Student: What is the starting design, and how does it sit on its target?

Tutor: It is a 63-residue minibinder against a 4Fe-4S dicluster domain-containing protein from Bacillaceae. Its poses and binding effects all come from computation, not experiment.

Student: Here is the target sequence: MKQLAFFIDVEKCIFCHSCSYACSNENQTTHKRRKVLTISNDSFIDEIHFSMSCNHCETPACMTVCSRNCIRKLRNGIVLLEAQDCNGCGKCVSVCPFQAITVDPTSKKADKCDMCYSRLQQGEQPVCVDSCIGDAIKIGNINEEYPNEYQTSLAQYSMKTITNPSTRLKYESSEKTRVWAAERGENNESTNL

And here is the starting binder: QIRKIILIILEKISKIYEMLSYVEKYLKKIKNKKKKKKIKKKAKRIIKIILNMSLKKIYKIIN

Predicted complex (target, then binder):
């Protein structure tokens, strides 16, 4: 079974928001399907930034609660929202653990990332992948082999939910953080980059 | 009407400035001239996207 997913290399994100601007332009939205998040660790590492959108879950709660059947999971794992019959009830917004769904204030219909499904059908990459200056965003199939460094959590940020999100986050500083903490005799603060 | 146009322009200039400040910092770390050129090309494309969206809004206000 195929499950397409975003693979986000957190260390490569340069915090430029190019992915968000490109996504909003491609999809002609005033809201953001894709946002750059910032999280702070405790005393051991600086702020980290990474790009997030809908996580195209294995068991999407948004699909379960939609009484208008606007949301379906495609064979390739993309969770697609087709807004034609959407009544704007907002149930999908409320149940999404990642707050990845917005009711568009203009159309009054729900909207979310579709992994640029139409571009994929034409052999193109999602615009967030193409526009990422740091090359931090990729797509792939999580049911194929992929590097162990890609995980569902980063330090205090966890994506582990009952919806089983497909997105994978690579964060070498989680491993570096453990090593750095174990070597606390070091006084070289420049390594806190 | 003119105040609305000014606010749109100021917002977009702020977004471009923030994006460029991070891109310039990143470019200082890049040694490969080919890679630098690709990054600058991507950044120029994003600037055009931000500006083009602003122009569409301004045209609607004027017309």

Tutor: Two binder helices make the interface. On the first, K15 lies against target Y21, M19 against target C16, Y22 against target F15 and C16, and Y26 against target I14, I133 and G134. On the second, I39 meets target I133, while I46, I49 and I50 cover the target helix bearing S18, Y21, A22 and N25. Binder K42 rests on target I133, hydrogen bonds to the C132 backbone and forms a salt bridge with D135.

Student: What happens with the binder substitutions Y22F, Y26L, I39V and M53Y?

Tutor: That mutant scores below the starting design. Binder F22 trades target C16 for I14, and the smaller L26 loses target G134. Binder V39 keeps target I133, which V23 now also meets, while Y53 only grazes target T29. Thinner coverage of the target loops may matter, but no substitution is isolated.

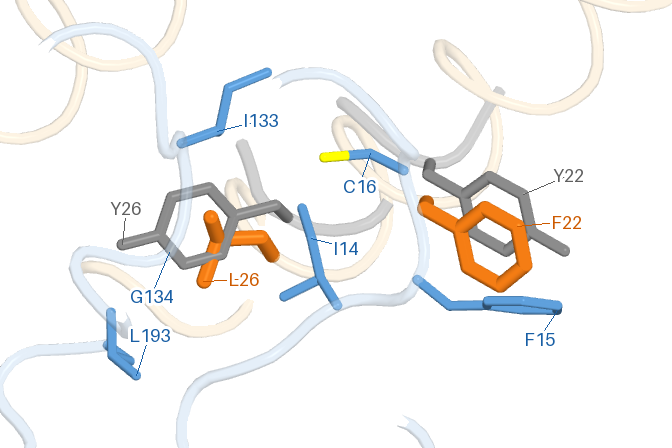
Y26L and Y22F near target I14, F15, C16, I133 and G134, with old side chains gray, new ones orange and target residues blue. Throughout, dashed lines are the polar contacts of just the one model drawn; the description keeps to bonds found in a majority of the models.

Student: And Y22I alone?

Tutor: It scores about level with the start. Isoleucine keeps target F15 and C16 and adds I14, so this position does not seem to need an aromatic ring.

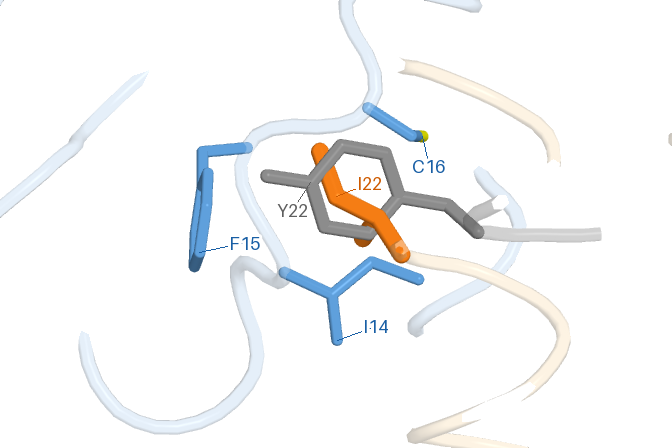
Y22I beside target I14, F15 and C16.

Student: How about K42D with M53I?

Tutor: The pair scores below the start. Binder D42 loses the bond to the target C132 backbone and the salt bridge to D135, and hardly reaches I133. Binder I53 skims target N25, as methionine does. The likelier cause is a short, negative side chain facing an acidic residue and backbone carbonyls.

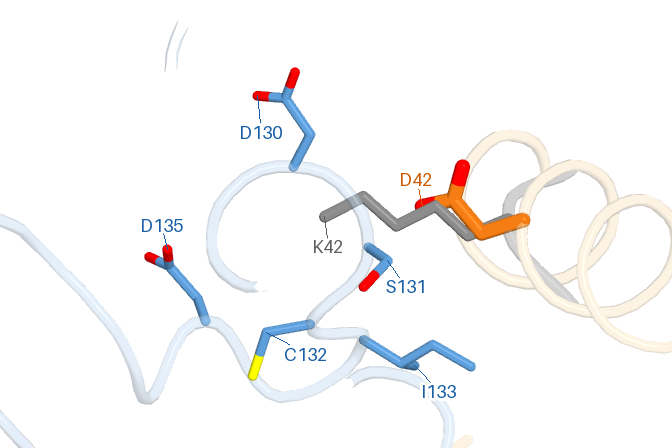
K42D with target D130, S131, C132, I133 and D135.

Student: What do Y26W, I39V, I46M and M53I do?

Tutor: Together they score below the start. Binder W26 adds target L193, M46 adds target A22, I53 settles against target N25, and V39 keeps target I133. Binder R45 also bonds to the target D130 backbone. These added contacts do not explain the decline.

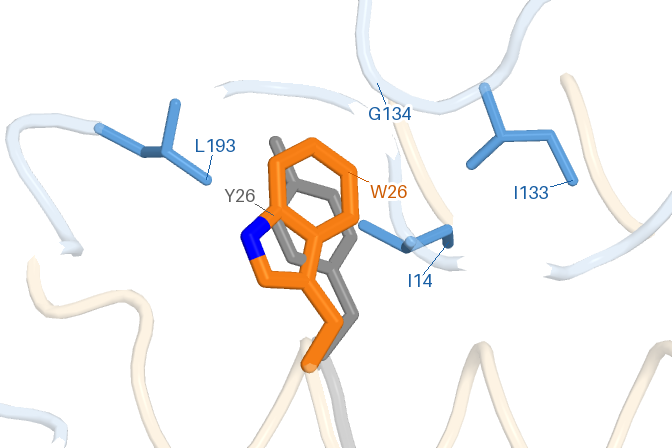
Y26W among target I14, I133, G134 and L193.

Student: What about K15W?

Tutor: It scores far below the start. Tryptophan still meets target Y21, but the pose shifts. Binder M19 moves from target C16 to I133, Y26 loses target I133, and I46 loses target S18, although binder K12 gains a hydrogen bond to target N25. The bulky ring probably cannot fit without displacing the helices.

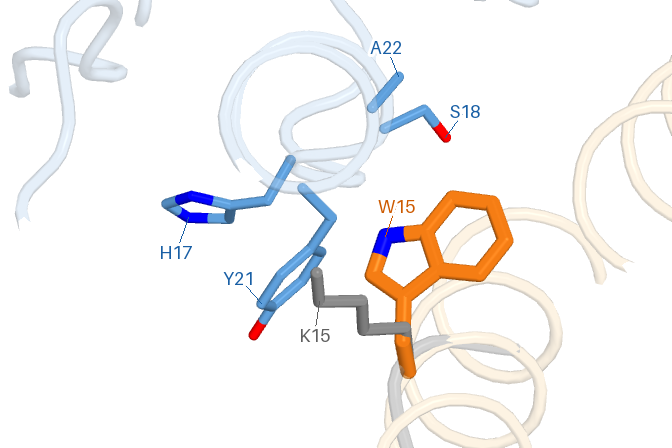
K15W near target H17, S18, Y21 and A22, with the old binder laid onto the new pose.

Student: And A43Y?

Tutor: The score is essentially unchanged. Like alanine, tyrosine on this second-helix site only brushes target I133. Binder K42 gains a bond to the target D130 backbone, while Y22 loses target C16.

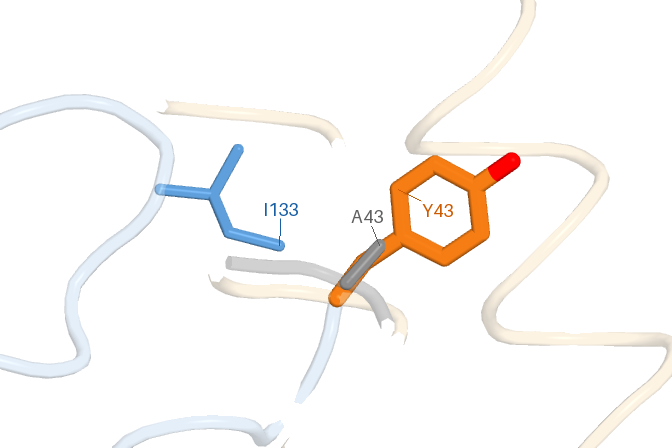
A43Y beside target I133.

Student: What comes of Y22F with K42R?

Tutor: This mutant scores far below the start, which remains the best design so far. Binder F22 keeps target F15 and C16, and R42 keeps lysine's contacts while adding a bond to the target D130 backbone. The contacts do not account for the drop, and either substitution could be responsible.

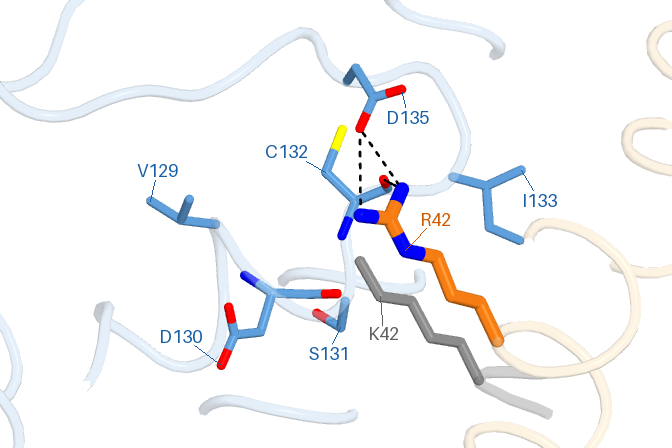
K42R with target D130, S131, C132, I133 and D135.

Student: How does Y22R with M53L fare?

Tutor: It scores far above the start and becomes the best design so far. Binder R22 spans target I14, F15 and C16, while L53 lies against target Y21, S24 and N25, where methionine only skims N25. Binder V23 gains target I133, and K42 adds contact with target S131 and a bond to the D130 backbone.

Isoleucine at 22 reaches the same target residues without benefit, so that coverage alone seems insufficient. Leucine's fit against the target helix is a plausible contributor, as is arginine's long, charged side chain, but their effects cannot be separated.

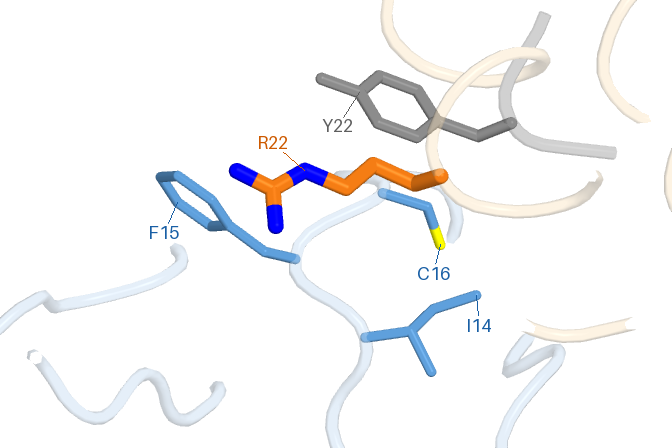
Y22R beside target I14, F15 and C16.

Student: On that design, what does I30V do?

Tutor: It scores about the same and is not kept. This binder loop position has no lasting target contact with either side chain. Elsewhere, binder I39 picks up target I133 and K42 loses target S131.

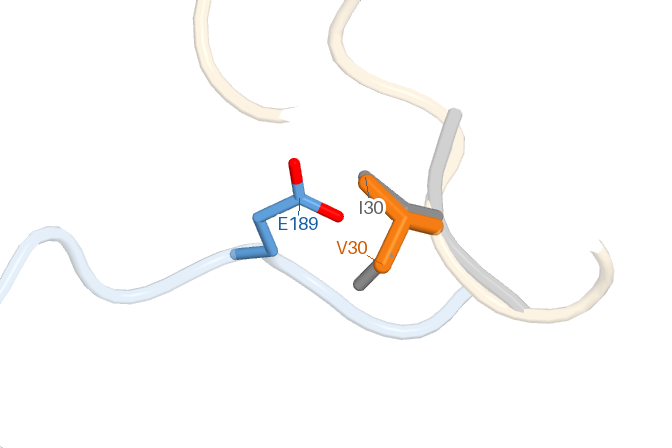
I30V with target E189, the old binder laid onto the new pose.

Student: And K56M?

Tutor: That scores above the best design so far and is carried forward. Lysine, toward the end of the second helix, only grazes target N25 and Q28, whereas methionine rests against Q28. A flexible, uncharged side chain probably lies more readily along the glutamine, with no charge to bury.

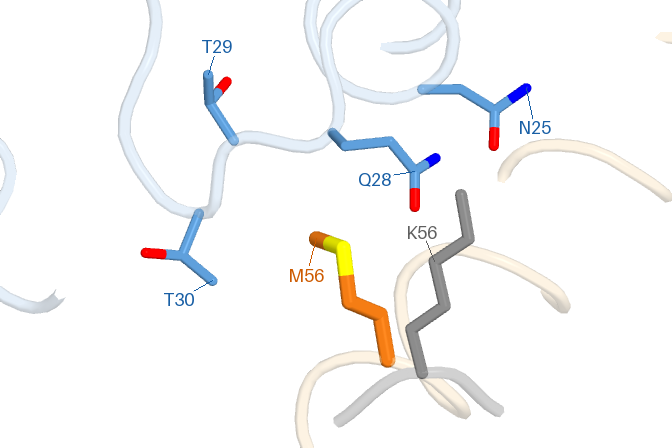
K56M near target N25, Q28, T29 and T30.

Student: What if I30V is added now?

Tutor: Again the score hardly moves, and the substitution is left out. The loop residue still forms no persistent contact with the target.

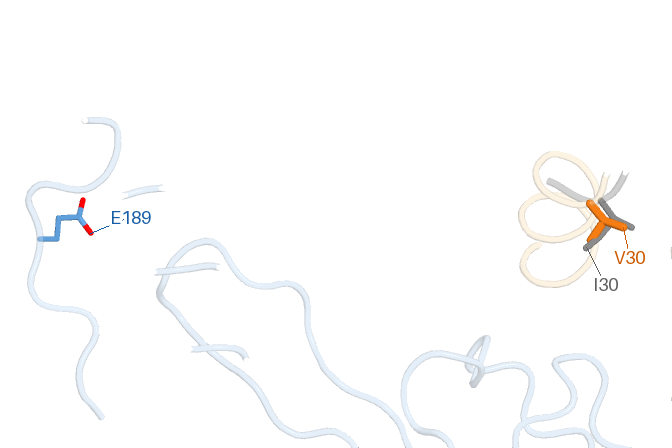
I30V shown with target E189.

Student: What about K60R?

Tutor: It scores level with the best design so far, so lysine stays. Arginine keeps the contact with target T30 and adds a hydrogen bond to T106. At the rim of the interface, that bond may be worth little more than one to water.

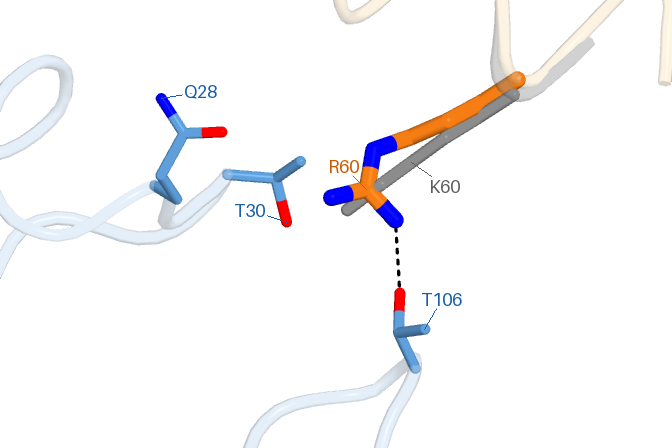
K60R near target Q28, T30 and T106.

Student: And R3H together with I30V?

Tutor: They make no real difference to the score, and neither is kept. Binder position 3, early in the first helix, and loop position 30 both lack regular target contact before and after.

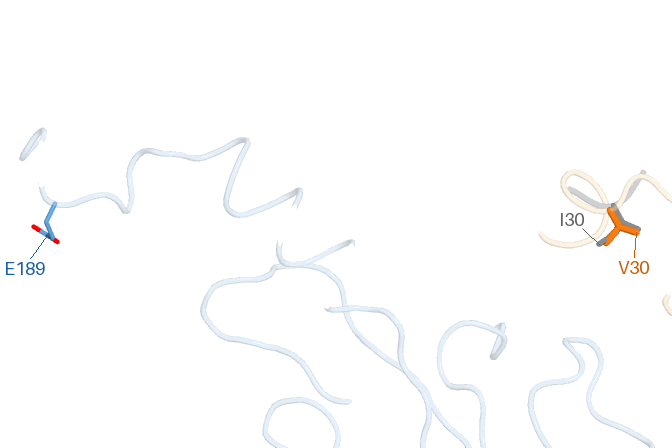
I30V and target E189.

Student: How do K12A, S14R, K15Q and I30V work out in the binder?

Tutor: This mutant scores above the best design so far, and all four are carried forward. Binder Q15 lies against target Y21, as lysine does, and the other three positions have no sustained target contact. The contacts leave the gain unexplained. I30V is neutral alone, which points toward the first-helix substitutions, perhaps through helix stability or reduced positive charge.

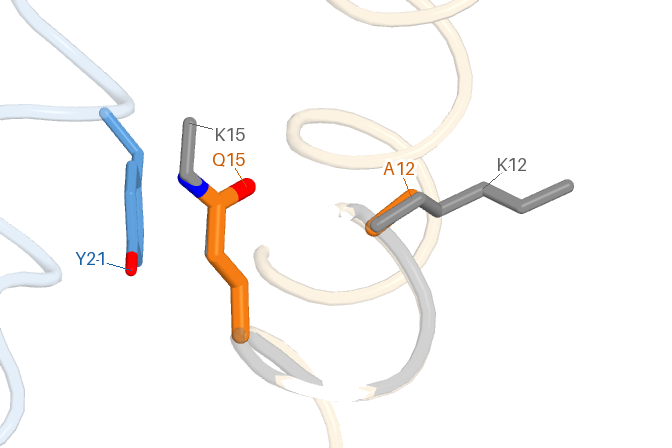
K15Q and K12A with target Y21.

Student: What about E18K, M19K, Y26W and I46L?

Tutor: They score far below the best design so far. Binder K18 stays clear of the target. K19 replaces methionine's faint contacts with one against target C16 and a hydrogen bond to H17. Binder W26 loses target I133, while L46 adds target Y21.

Binder R22 gains a bond to the target F15 backbone but loses C16, Q15 loses target Y21, and K42 loses its bond to target D130. Disturbed packing or extra positive charge could contribute, though no single substitution can be blamed.

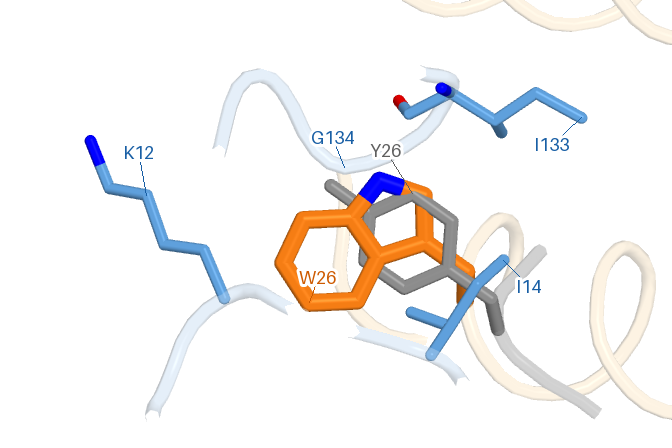
Y26W near target K12, I14, I133 and G134.

Student: And I46R with I50T?

Tutor: The mutant scores below the best design so far. Binder R46 hydrogen bonds to target S18 and the C16 backbone and reaches Y21. Binder T50 still meets target Y21, and Q15 gains a bond to it. However, binder R22 loses target C16 and K42 loses its D130 bond. The new polar contacts may not repay the loss of two hydrophobic side chains from the middle of the interface.

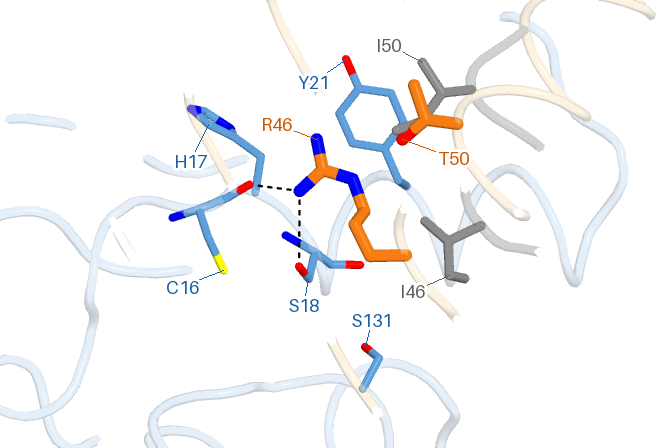
I46R and I50T among target C16, H17, S18, Y21 and S131.

Student: What happens with M19F, K29L, K38R and K60L?

Tutor: The score is about even with the best design so far, so none is kept. Binder F19 makes firmer contact with target C16, while positions 29 and 38 stay off the interface. Binder L60 gives up lysine's hydrogen bond to target T106 and only skims T30. Binder R22 loses target I14, and V23 loses target I133. Gains and losses may cancel.

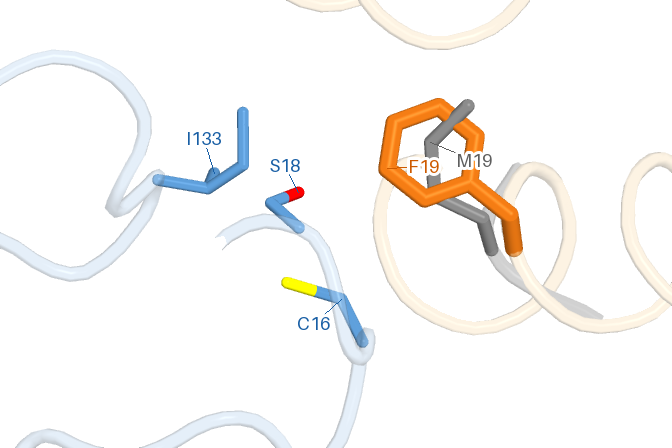
M19F beside target C16, S18 and I133.

Student: Which design is best overall?

Tutor: The one carrying K12A, S14R, K15Q, Y22R, I30V, M53L and K56M. It scores far above the start, and its interface is predicted with confidence.

Its sequence is: QIRKIILIILEAIRQIYEMLSRVEKYLKKVKNKKKKKKIKKKAKRIIKIILNLSLMKIYKIIN

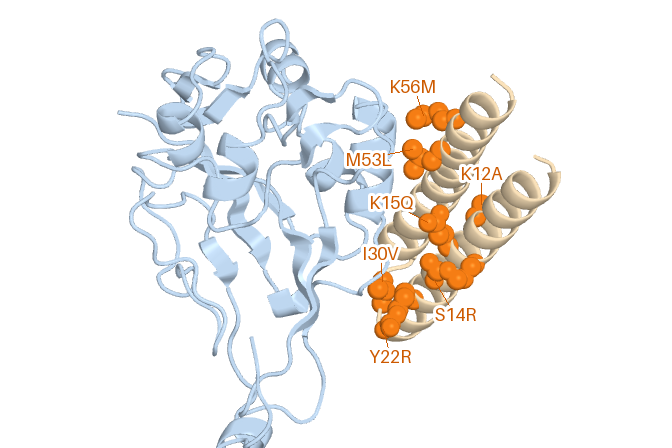
The whole final complex, with the target pale blue, the binder pale orange and side chains that differ from the start as orange spheres.

Student: So what does this target want from a binder?

Tutor: The predictions favor covering both its loops and the neighboring helix. At the loops, binder R22 spans target I14, F15 and C16, Y26 covers target I14, I133 and G134, and the hydrophobic V23 and I39 meet target I133. They favor lysine at binder 42, which reaches target D135 and the backbones of D130 and C132.

Along the target helix, from S18 to N25, they favor aliphatic residues at binder 46, 49, 50 and 53, with leucine at 53. Binder N52 hydrogen bonds to target N25, and a slim side chain such as glutamine suits binder 15 beside target Y21. Farther along, methionine at binder 56 against target Q28 is the one gain traced to a single substitution, while position 60 seems tolerant.

The clearest thing to avoid is tryptophan at binder 15. The predictions also lean against aspartate or arginine at 42, phenylalanine at 22, replacing Y26, and polar residues at 46 and 50, though those appear only in combinations. Extra contacts or hydrogen bonds alone are no reliable sign of stronger predicted binding.